# Shaping a nanobody against a YigZ family protein

The starting design is a nanobody that rests all three of its binding loops, CDR1 to CDR3, on a YigZ family protein.

Target: MTDSVKPEKPYVTLGGEGTATIEEKRSEFIGYAAHVQDETEAQSFVRRIKAKHHDARHNVYAYVLGDTVQRYSDDGEPQGTAGIPVLDVLRKSGVTDACIVVTRYFGGILLGAGGLVRAYTAAAKAALDAAGTLTMERYAELRLRLSYADYQKLSAKLASLGATVDAVDFGGEVTLDVALKATAKDRFADAVRELFAGRVPVEARGERYDAR

Starting nanobody: QVQLQESGGGLVQAGGSLRLSCAASGRTFSIYSMGWFRQAPGKEREFVATIRGSGGVTYYTDSVKGRFTISRDNAKNTVYLQMNSLKPDDTAVYYCAALAPYYRDVENPAEYYYWGQGTQVTVSS

The two are predicted to dock like this:
Amino acid sequence: MTDSVKPEKPYVTLGGEGTATIEEKRSEFIGYAAHVQDETEAQSFVRRIKAKHHDARHNVYAYVLGDTVQRYSDDGEPQGTAGIPVLDVLRKSGVTDACIVVTRYFGGILLGAGGLVRAYTAAAKAALDAAGTLTMERYAELRLRLSYADYQKLSAKLASLGATVDAVDFGGEVTLDVALKATAKDRFADAVRELFAGRVPVEARGERYDAR
Amino acid sequence: QVQLQESGGGLVQAGGSLRLSCAASGRTFSIYSMGWFRQAPGKEREFVATIRGSGGVTYYTDSVKGRFTISRDNAKNTVYLQMNSLKPDDTAVYYCAALAPYYRDVENPAEYYYWGQGTQVTVSS
Repeated sequence: MTDSVKPEKPYVTLGGEGTATIEEKRSEFIGYAAHVQDETEAQSFVRRIKAKHHDARHNVYAYVLGDTVQRYSDDGEPQGTAGIPVLDVLRKSGVTDACIVVTRYFGGILLGAGGLVRAYTAAAKAALDAAGTLTMERYAELRLRLSYADYQKLSAKLASLGATVDAVDFGGEVTLDVALKATAKDRFADAVRELFAGRVPVEARGERYDAR
Repeated sequence: QVQLQESGGGLVQAGGSLRLSCAASGRTFSIYSMGWFRQAPGKEREFVATIRGSGGVTYYTDSVKGRFTISRDNAKNTVYLQMNSLKPDDTAVYYCAALAPYYRDVENPAEYYYWGQGTQVTVSS
């Protein structure tokens, strides 16, 4: 088991799996995009697509992981015409922890180097767009204990303060668990202090790195 | 966020099979590694299996290897646990869970951000 490294800053990744097909001079380019967390998962994704398209001559791929790992393969296409264009789509989009595979079926008409670059770029971009992006960032987890009256007052303001409710427990008093972007923690604490004249403490429960 | 709902539990005789499903709501399902945990009466919740977001990398606790198979269908936002050769010791409430993106130990329930409500599996002798 390998510890994963928690980023210090927000980053953008893919929010789902995406697929798209581009046709260029009768060749078919099928893009596949997915979120991947490490090289094992990236290579597993590539193998799955290669197995699905075992009869295709080219299953071009690229992936980016964290800040430092970038990989690509032309898979038999001329150098510079396939893998690098796919990697460039990832780099220019600002995503990381993502893998794109583009499967090509030759259509009988040669595209030339410029045509290949354009087709691989288009297929990769379309697959990335189909997957959609999301932002991973640090969230603060906070707990408040409130009277029922105070809970009603605070709950009406949670959305404007950027807080979402993780749990509410209605006992002798209300225990409210909320999450919000870590950068908004102090603003939230200040708002609670103002609203209740300092009588409602805000308890930190921790932070999580997530896509909320 | 992610909301998880298990189904497919029930009563089965020893040696039998069950397939559990866990339906997820939300667009972000495919970014999470997913796990199954179980909890027998009077015992702590224990790890059963995990599967990476892409579906190609799995890991199992020793007591279920060769009998249970975890899988996922990202198009349907669903994770599955196929349980074969069931034993009375497999009797438990089974929970589906979504693993934190940054974790140290996939077997530790504290590493999981989102949990389902559970489904009962009872294996009679």

CDR1 lies against the target's His35 and Leu134, CDR2 meets the helix carrying Glu41, and CDR3 spans the target's two ends. Numbering is sequential along each chain, not an antibody scheme.

Every structure and binding verdict here comes from computation rather than experiment. Each variant is built on, and compared with, the best design so far, called the template.

## The helix and its approach

In CDR2, Gly56 makes a backbone hydrogen bond to target Ser44. With tyrosine in place of Gly56, does the nanobody bind more tightly or more loosely?

More loosely, by prediction. Tyr56 lies against target Ser44 and Arg48 and hydrogen-bonds to the latter, but binder Asn74 loses its bond to target Glu17. Accommodating the ring may shift the nanobody.

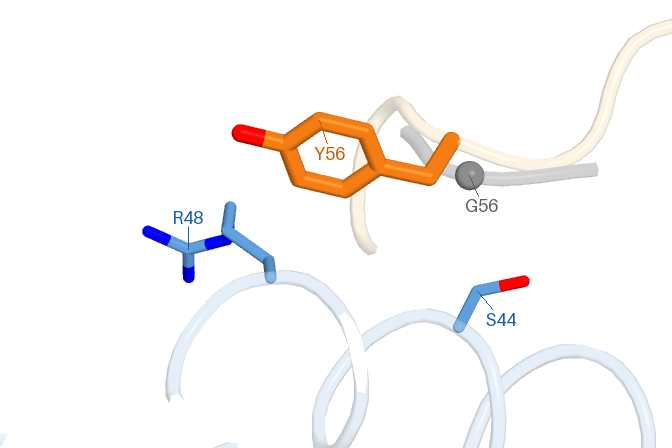
Tyrosine (orange) in place of Gly56 (gray), beside target Ser44 and Arg48 (blue). Throughout, dashed lines are the polar contacts of just the one model drawn; the text follows the consensus of the predictions, so the two can differ.

Binder Arg52 forms a salt bridge with target Asp38 and touches Glu41, while binder Arg104 rests on target Asp3. Do tryptophan in place of Arg52 and glycine in place of Arg104 disrupt association?

Yes, predicted association is severely disrupted. No reliable pose emerges, so contacts cannot say why. Tryptophan's bulk or a floppier CDR3 could be responsible.

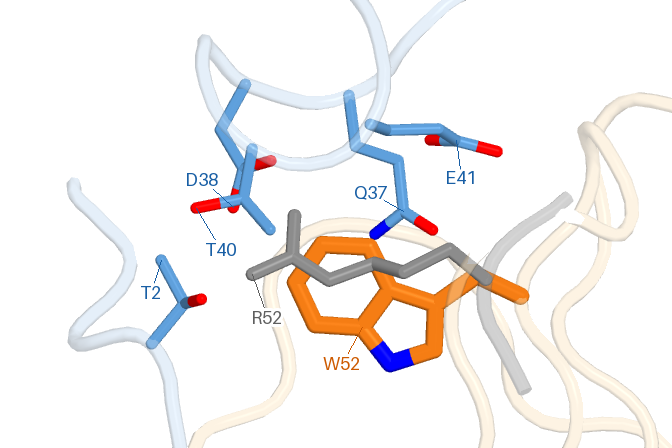
Tryptophan in place of Arg52, near target Gln37, Asp38 and Glu41.

## The target's ends and strands

In CDR3, Tyr102 covers target Ser4 through Pro7, Tyr11 and Tyr209, hydrogen-bonding to Tyr11. Binder Tyr113 touches target Arg208 and Asp210 and bonds to Tyr209's backbone. Do isoleucine in place of Tyr102 and phenylalanine in place of Tyr113 compromise binding?

Yes, predicted binding suffers. Ile102 reaches only target Lys6 and Tyr209, while Phe113 keeps its packing. Both hydrogen bonds vanish, a plausible cost, though neither mutation is isolated.

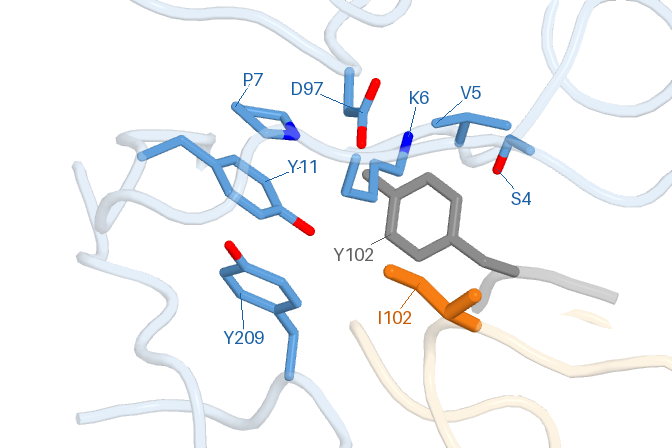
Isoleucine in place of Tyr102, near target Lys6, Tyr11 and Tyr209.

In CDR1, Ile31 nestles against target Gly15, His35 and Leu134. How does serine in place of Ile31 look for binding?

Very poor: computed binding deteriorates sharply, and the pose is uncertain. A small polar side chain probably cannot cover this patch as isoleucine does.

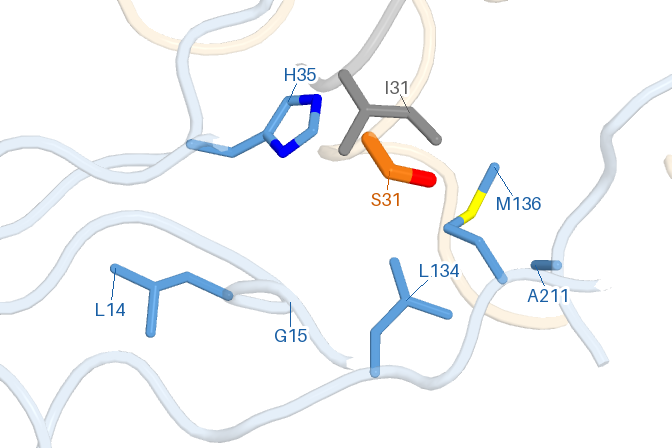
Serine in place of Ile31, near target Gly15, His35 and Leu134.

## Across the loops

Binder Ile31 covers that same patch, and binder Tyr32, Ser54 and Pro101 hydrogen-bond to target Asp210, Glu41 and Gln37, respectively. Is binding lower or higher with threonine in place of Ile31, glutamine in place of Tyr32, and aspartate in place of both Ser54 and Pro101?

Far lower, by prediction, with no dependable pose. Aspartate near target Glu41 may be repelled, and position 31 loses hydrophobic surface, but the effects cannot be separated.

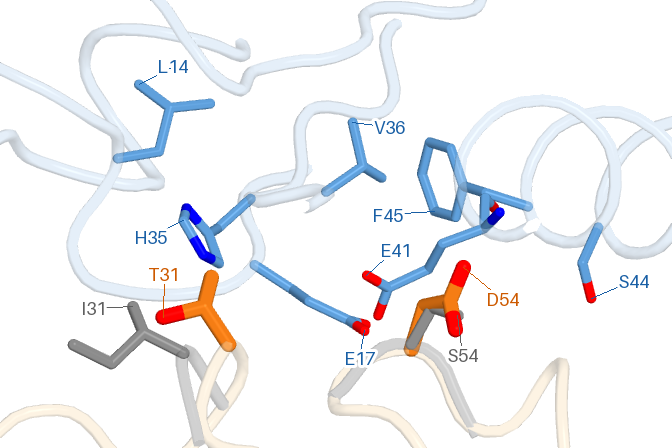
Threonine in place of Ile31 and aspartate in place of Ser54, laid onto the template's pose near target His35 and Glu41.

Binder Gly56 bonds to target Ser44, and binder Arg104 touches target Asp3. With histidine in place of Gly56 and lysine in place of Arg104, does the nanobody bind more or less avidly?

Much less avidly, the prediction suggests. His56 hydrogen-bonds to target Arg48, and Lys104 only grazes target Met1. Binder Asn74 again loses its bond to target Glu17, hinting that rings at 56 displace the binder, although the lysine may contribute.

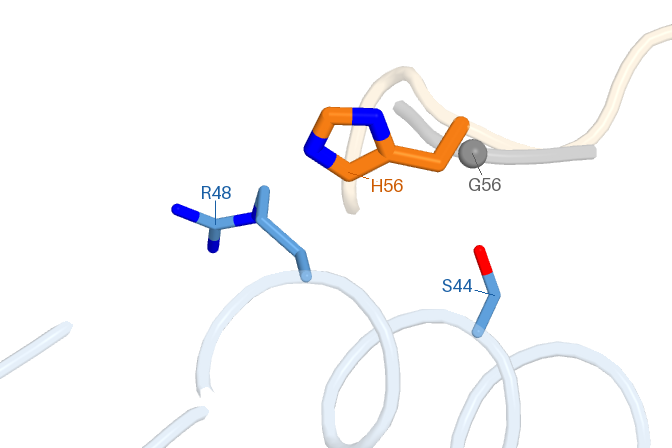
Histidine in place of Gly56, beside target Ser44 and Arg48.

## Around the target's C-terminal strand

In CDR1, Tyr32 hydrogen-bonds to target Asp210. Does phenylalanine in place of Tyr32 make binding tighter or looser?

Neither; it is predicted to bind about as well, and the template stays. Phe32 merely brushes target Asp210, while binder Arg27 gains a bond to target Arg212's backbone. The hydroxyl seems dispensable, or its loss is offset elsewhere.

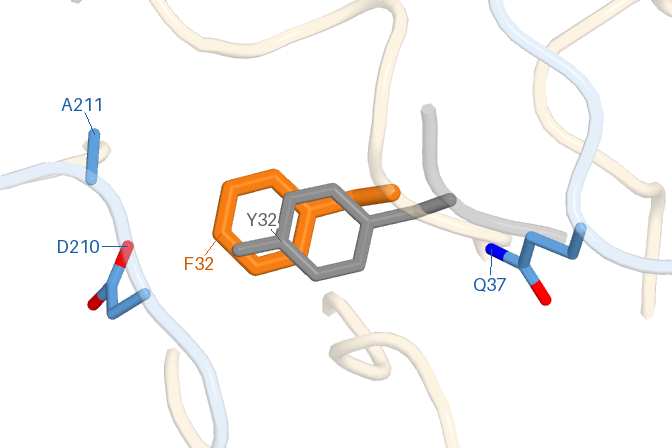
Phenylalanine in place of Tyr32, near target Gln37, Asp210 and Ala211.

Binder Tyr102 lies along the target's N-terminal stretch and Tyr209, bonding to Tyr11. Does arginine in place of Tyr102 disrupt association?

No, predicted association is greatly promoted, and this variant becomes the template. Arg102 still bonds to target Tyr11 and touches Tyr209, and it adds a backbone bond to Gln37 and a salt bridge with Asp97. Its long, charged side chain probably helps by reaching that acid while retaining aromatic neighbours.

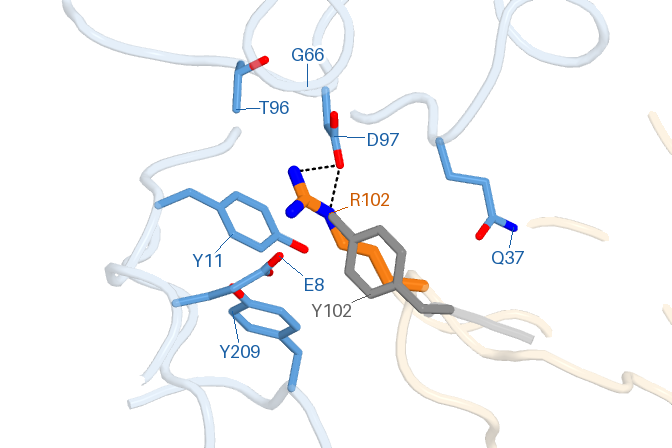
Arginine in place of Tyr102, among target Tyr11, Gln37, Asp97 and Tyr209.

In this template, Ser30 skims target Gly15, Ser54 bonds to target Glu41 and Arg48, Tyr103 touches target Gln37, and Tyr113 contacts target Glu141 and Arg208. Is binding compromised by glycine in place of Ser30, threonine in place of Ser54, arginine in place of Tyr103 and alanine in place of Tyr113?

No, predicted binding improves, and all four mutations carry forward. Gly30 makes no lasting contact, and Thr54 keeps serine's bonds. Ala113 retains only target Arg208, while Arg103 forms a salt bridge with target Glu141 and bonds to Gln37 and Glu207's backbone. The arginine may help, but this variant cannot apportion credit.

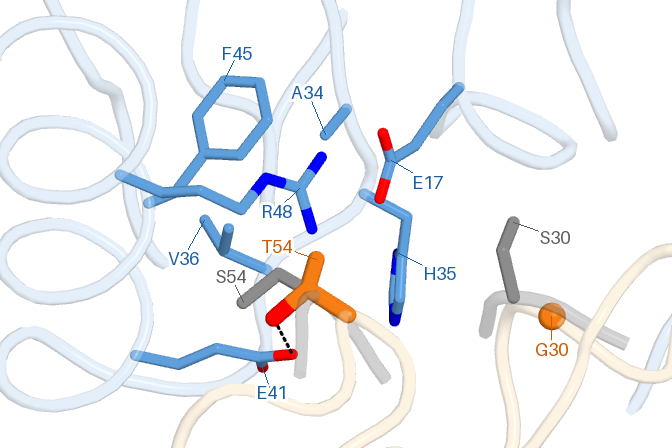
Threonine in place of Ser54 and glycine in place of Ser30, near target Glu17, His35, Glu41 and Arg48.

Binder Ala113 rests on target Arg208. How does valine in place of Ala113 look for binding?

Unremarkable, with predicted binding essentially unchanged, so alanine stays. Val113 touches the same target residue, and its extra carbons apparently add little.

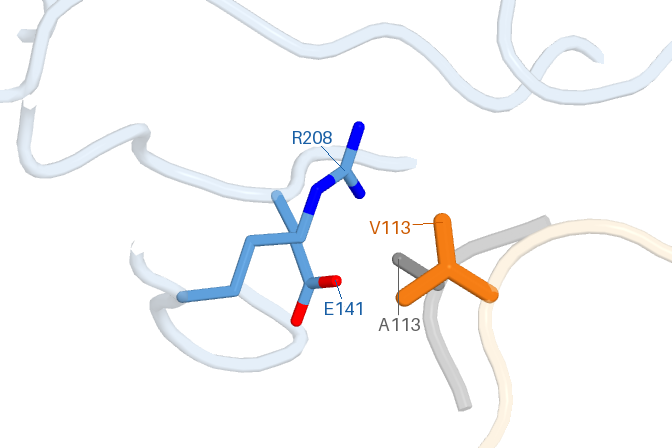
Valine in place of Ala113, beside target Glu141 and Arg208.

## The target's His35 and Glu141 patches

Binder Ile31 now fits against target Gly15, His35, Leu134 and Met136, while binder Arg103 engages target Gln37, Glu141 and Glu207. Is binding lower or higher with leucine in place of Ile31 and tyrosine in place of Arg103?

Lower, as modelled. Leu31 keeps only target His35 and Met136, and Tyr103 scarcely reaches target Thr2 and Gln37. Either leucine's different branching or arginine's lost polar contacts could matter.

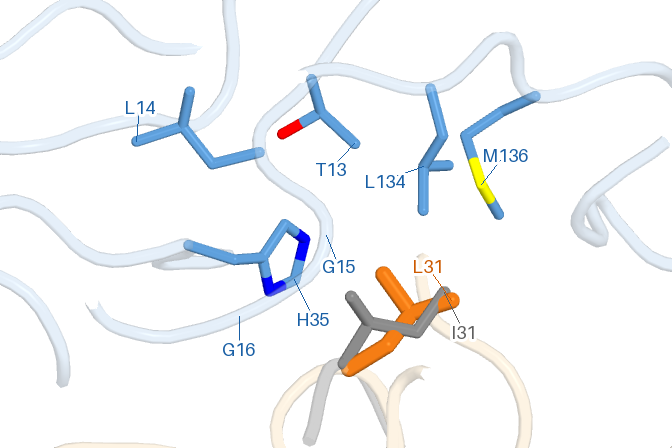
Leucine in place of Ile31, near target Gly15, His35, Leu134 and Met136.

Binder Arg103 still holds target Gln37, Glu141 and Glu207. With only tyrosine in place of Arg103, does the nanobody bind more or less avidly?

Less avidly, by prediction. Tyr103 leans on target Arg208 without replacing the polar bonds, and CDR2 loses hydrogen bonds to the helix. This isolates a benefit of arginine, probably its reach and ability to donate hydrogen bonds.

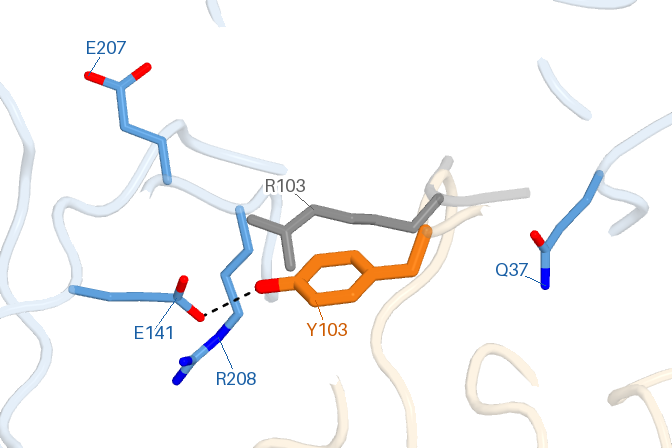
Tyrosine in place of Arg103, near target Gln37, Glu141, Glu207 and Arg208.

## Around the target's Gln37

In CDR2, Arg52 bonds to target Gln37, pairs with Asp38 and touches Glu41. Binder Gly53 bonds to that glutamate through its backbone. Do tyrosine in place of Arg52 and serine in place of Gly53 make binding tighter or looser?

Tighter, by prediction, and both join the template. Tyr52 lies across the same target residues and hydrogen-bonds to Asp38, while Ser53 adds a side-chain bond to target Glu41. Together these seem to outweigh the lost salt bridges, including that between binder Arg103 and target Glu141.

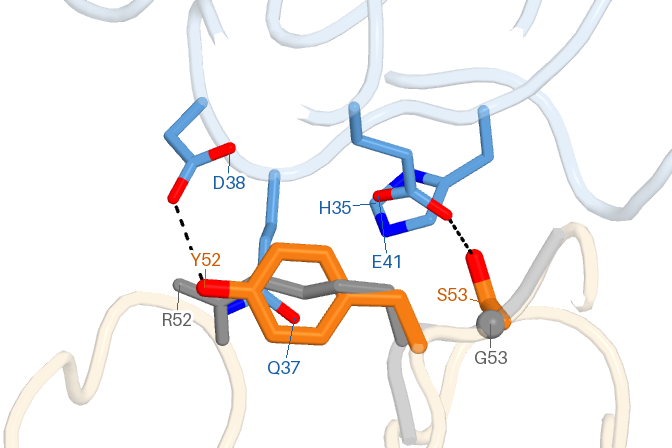
Tyrosine in place of Arg52 and serine in place of Gly53, near target Gln37, Asp38 and Glu41.

Binder Thr28 touches target Leu134, and binder Gly30 skims target Gly15. In CDR3, Arg102 holds target Tyr11 and Asp97, and Arg103 bonds to target Glu207. Is association disrupted by asparagine in place of Thr28, threonine in place of Gly30, valine in place of Arg102 and leucine in place of Arg103?

Yes, predicted association falls steeply. Asn28 keeps its contact, and Thr30 bonds to target Gly15's backbone. Val102 touches target Lys6 and Tyr209, while Leu103 hardly meets the target. Losing the arginines' polar contacts is the likeliest cause, though it is not isolated.

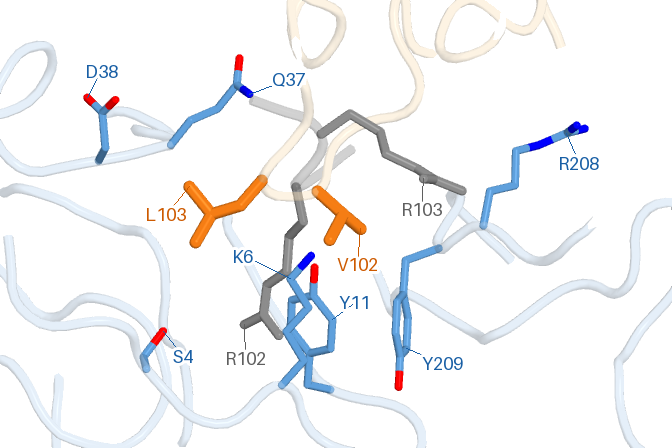
Valine in place of Arg102 and leucine in place of Arg103, near target Lys6, Gln37 and Tyr209.

Binder Arg27 and Ser53 bond to target Arg212 and Glu41, respectively. Binder Ile31 covers the target's His35 patch, and binder Pro101 touches target Met136 and Tyr209. Is binding compromised by tryptophan in place of Arg27, tyrosine in place of Ile31, threonine in place of Ser53 and asparagine in place of Pro101?

Yes, badly, according to the prediction. Thr53 keeps its bonds and adds one to target His35. However, Trp27 only brushes target Ala211, Tyr31 loses target His35 and Met136, and Asn101 loses target Tyr209. A poorer CDR1 fit and the loss of proline's rigidity may share responsibility.

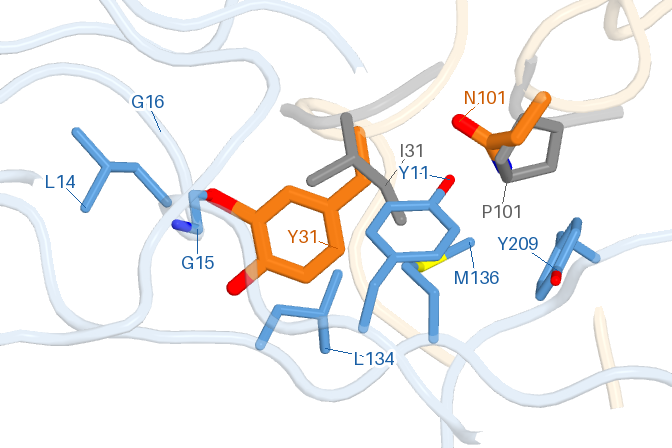
Tyrosine in place of Ile31 and asparagine in place of Pro101, near target Gly15, Leu134, Met136 and Tyr209.

## The whole interface

The best design carries Gly30, Tyr52, Ser53, Thr54, Arg102, Arg103 and Ala113. It is predicted to bind far better than the start, with a confidently modelled interface.

Final nanobody: QVQLQESGGGLVQAGGSLRLSCAASGRTFGIYSMGWFRQAPGKEREFVATIYSTGGVTYYTDSVKGRFTISRDNAKNTVYLQMNSLKPDDTAVYYCAALAPRRRDVENPAEYAYWGQGTQVTVSS

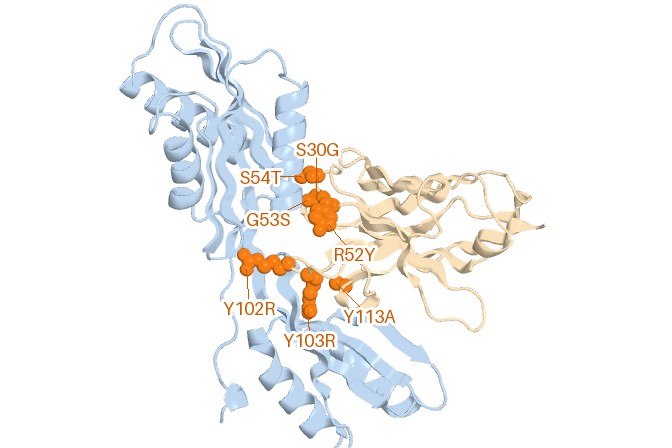
The final complex, with the target pale blue, the nanobody pale orange and the changed side chains as orange spheres.

In CDR3, the predictions favor arginine at 102, reaching target Asp97 beside Tyr11, and at 103, bonding to target Glu207's backbone. In CDR1, they favor isoleucine at 31, covering target Gly15, His35, Leu134 and Met136. In CDR2, they favor tyrosine at 52 together with serine at 53, offering hydroxyls to target Asp38 and Glu41, with serine or threonine at 54 and glycine at 56. Binder position 32 tolerates phenylalanine, and 113 tolerates valine.

The predictions disfavor serine at binder position 31 and tyrosine at 56 or 103. Other replacements at 31, tryptophan at 52, histidine at 56, aspartate at 54 or 101, and aliphatic side chains at 102 or 103 also look best avoided, although that evidence comes only from combined mutations.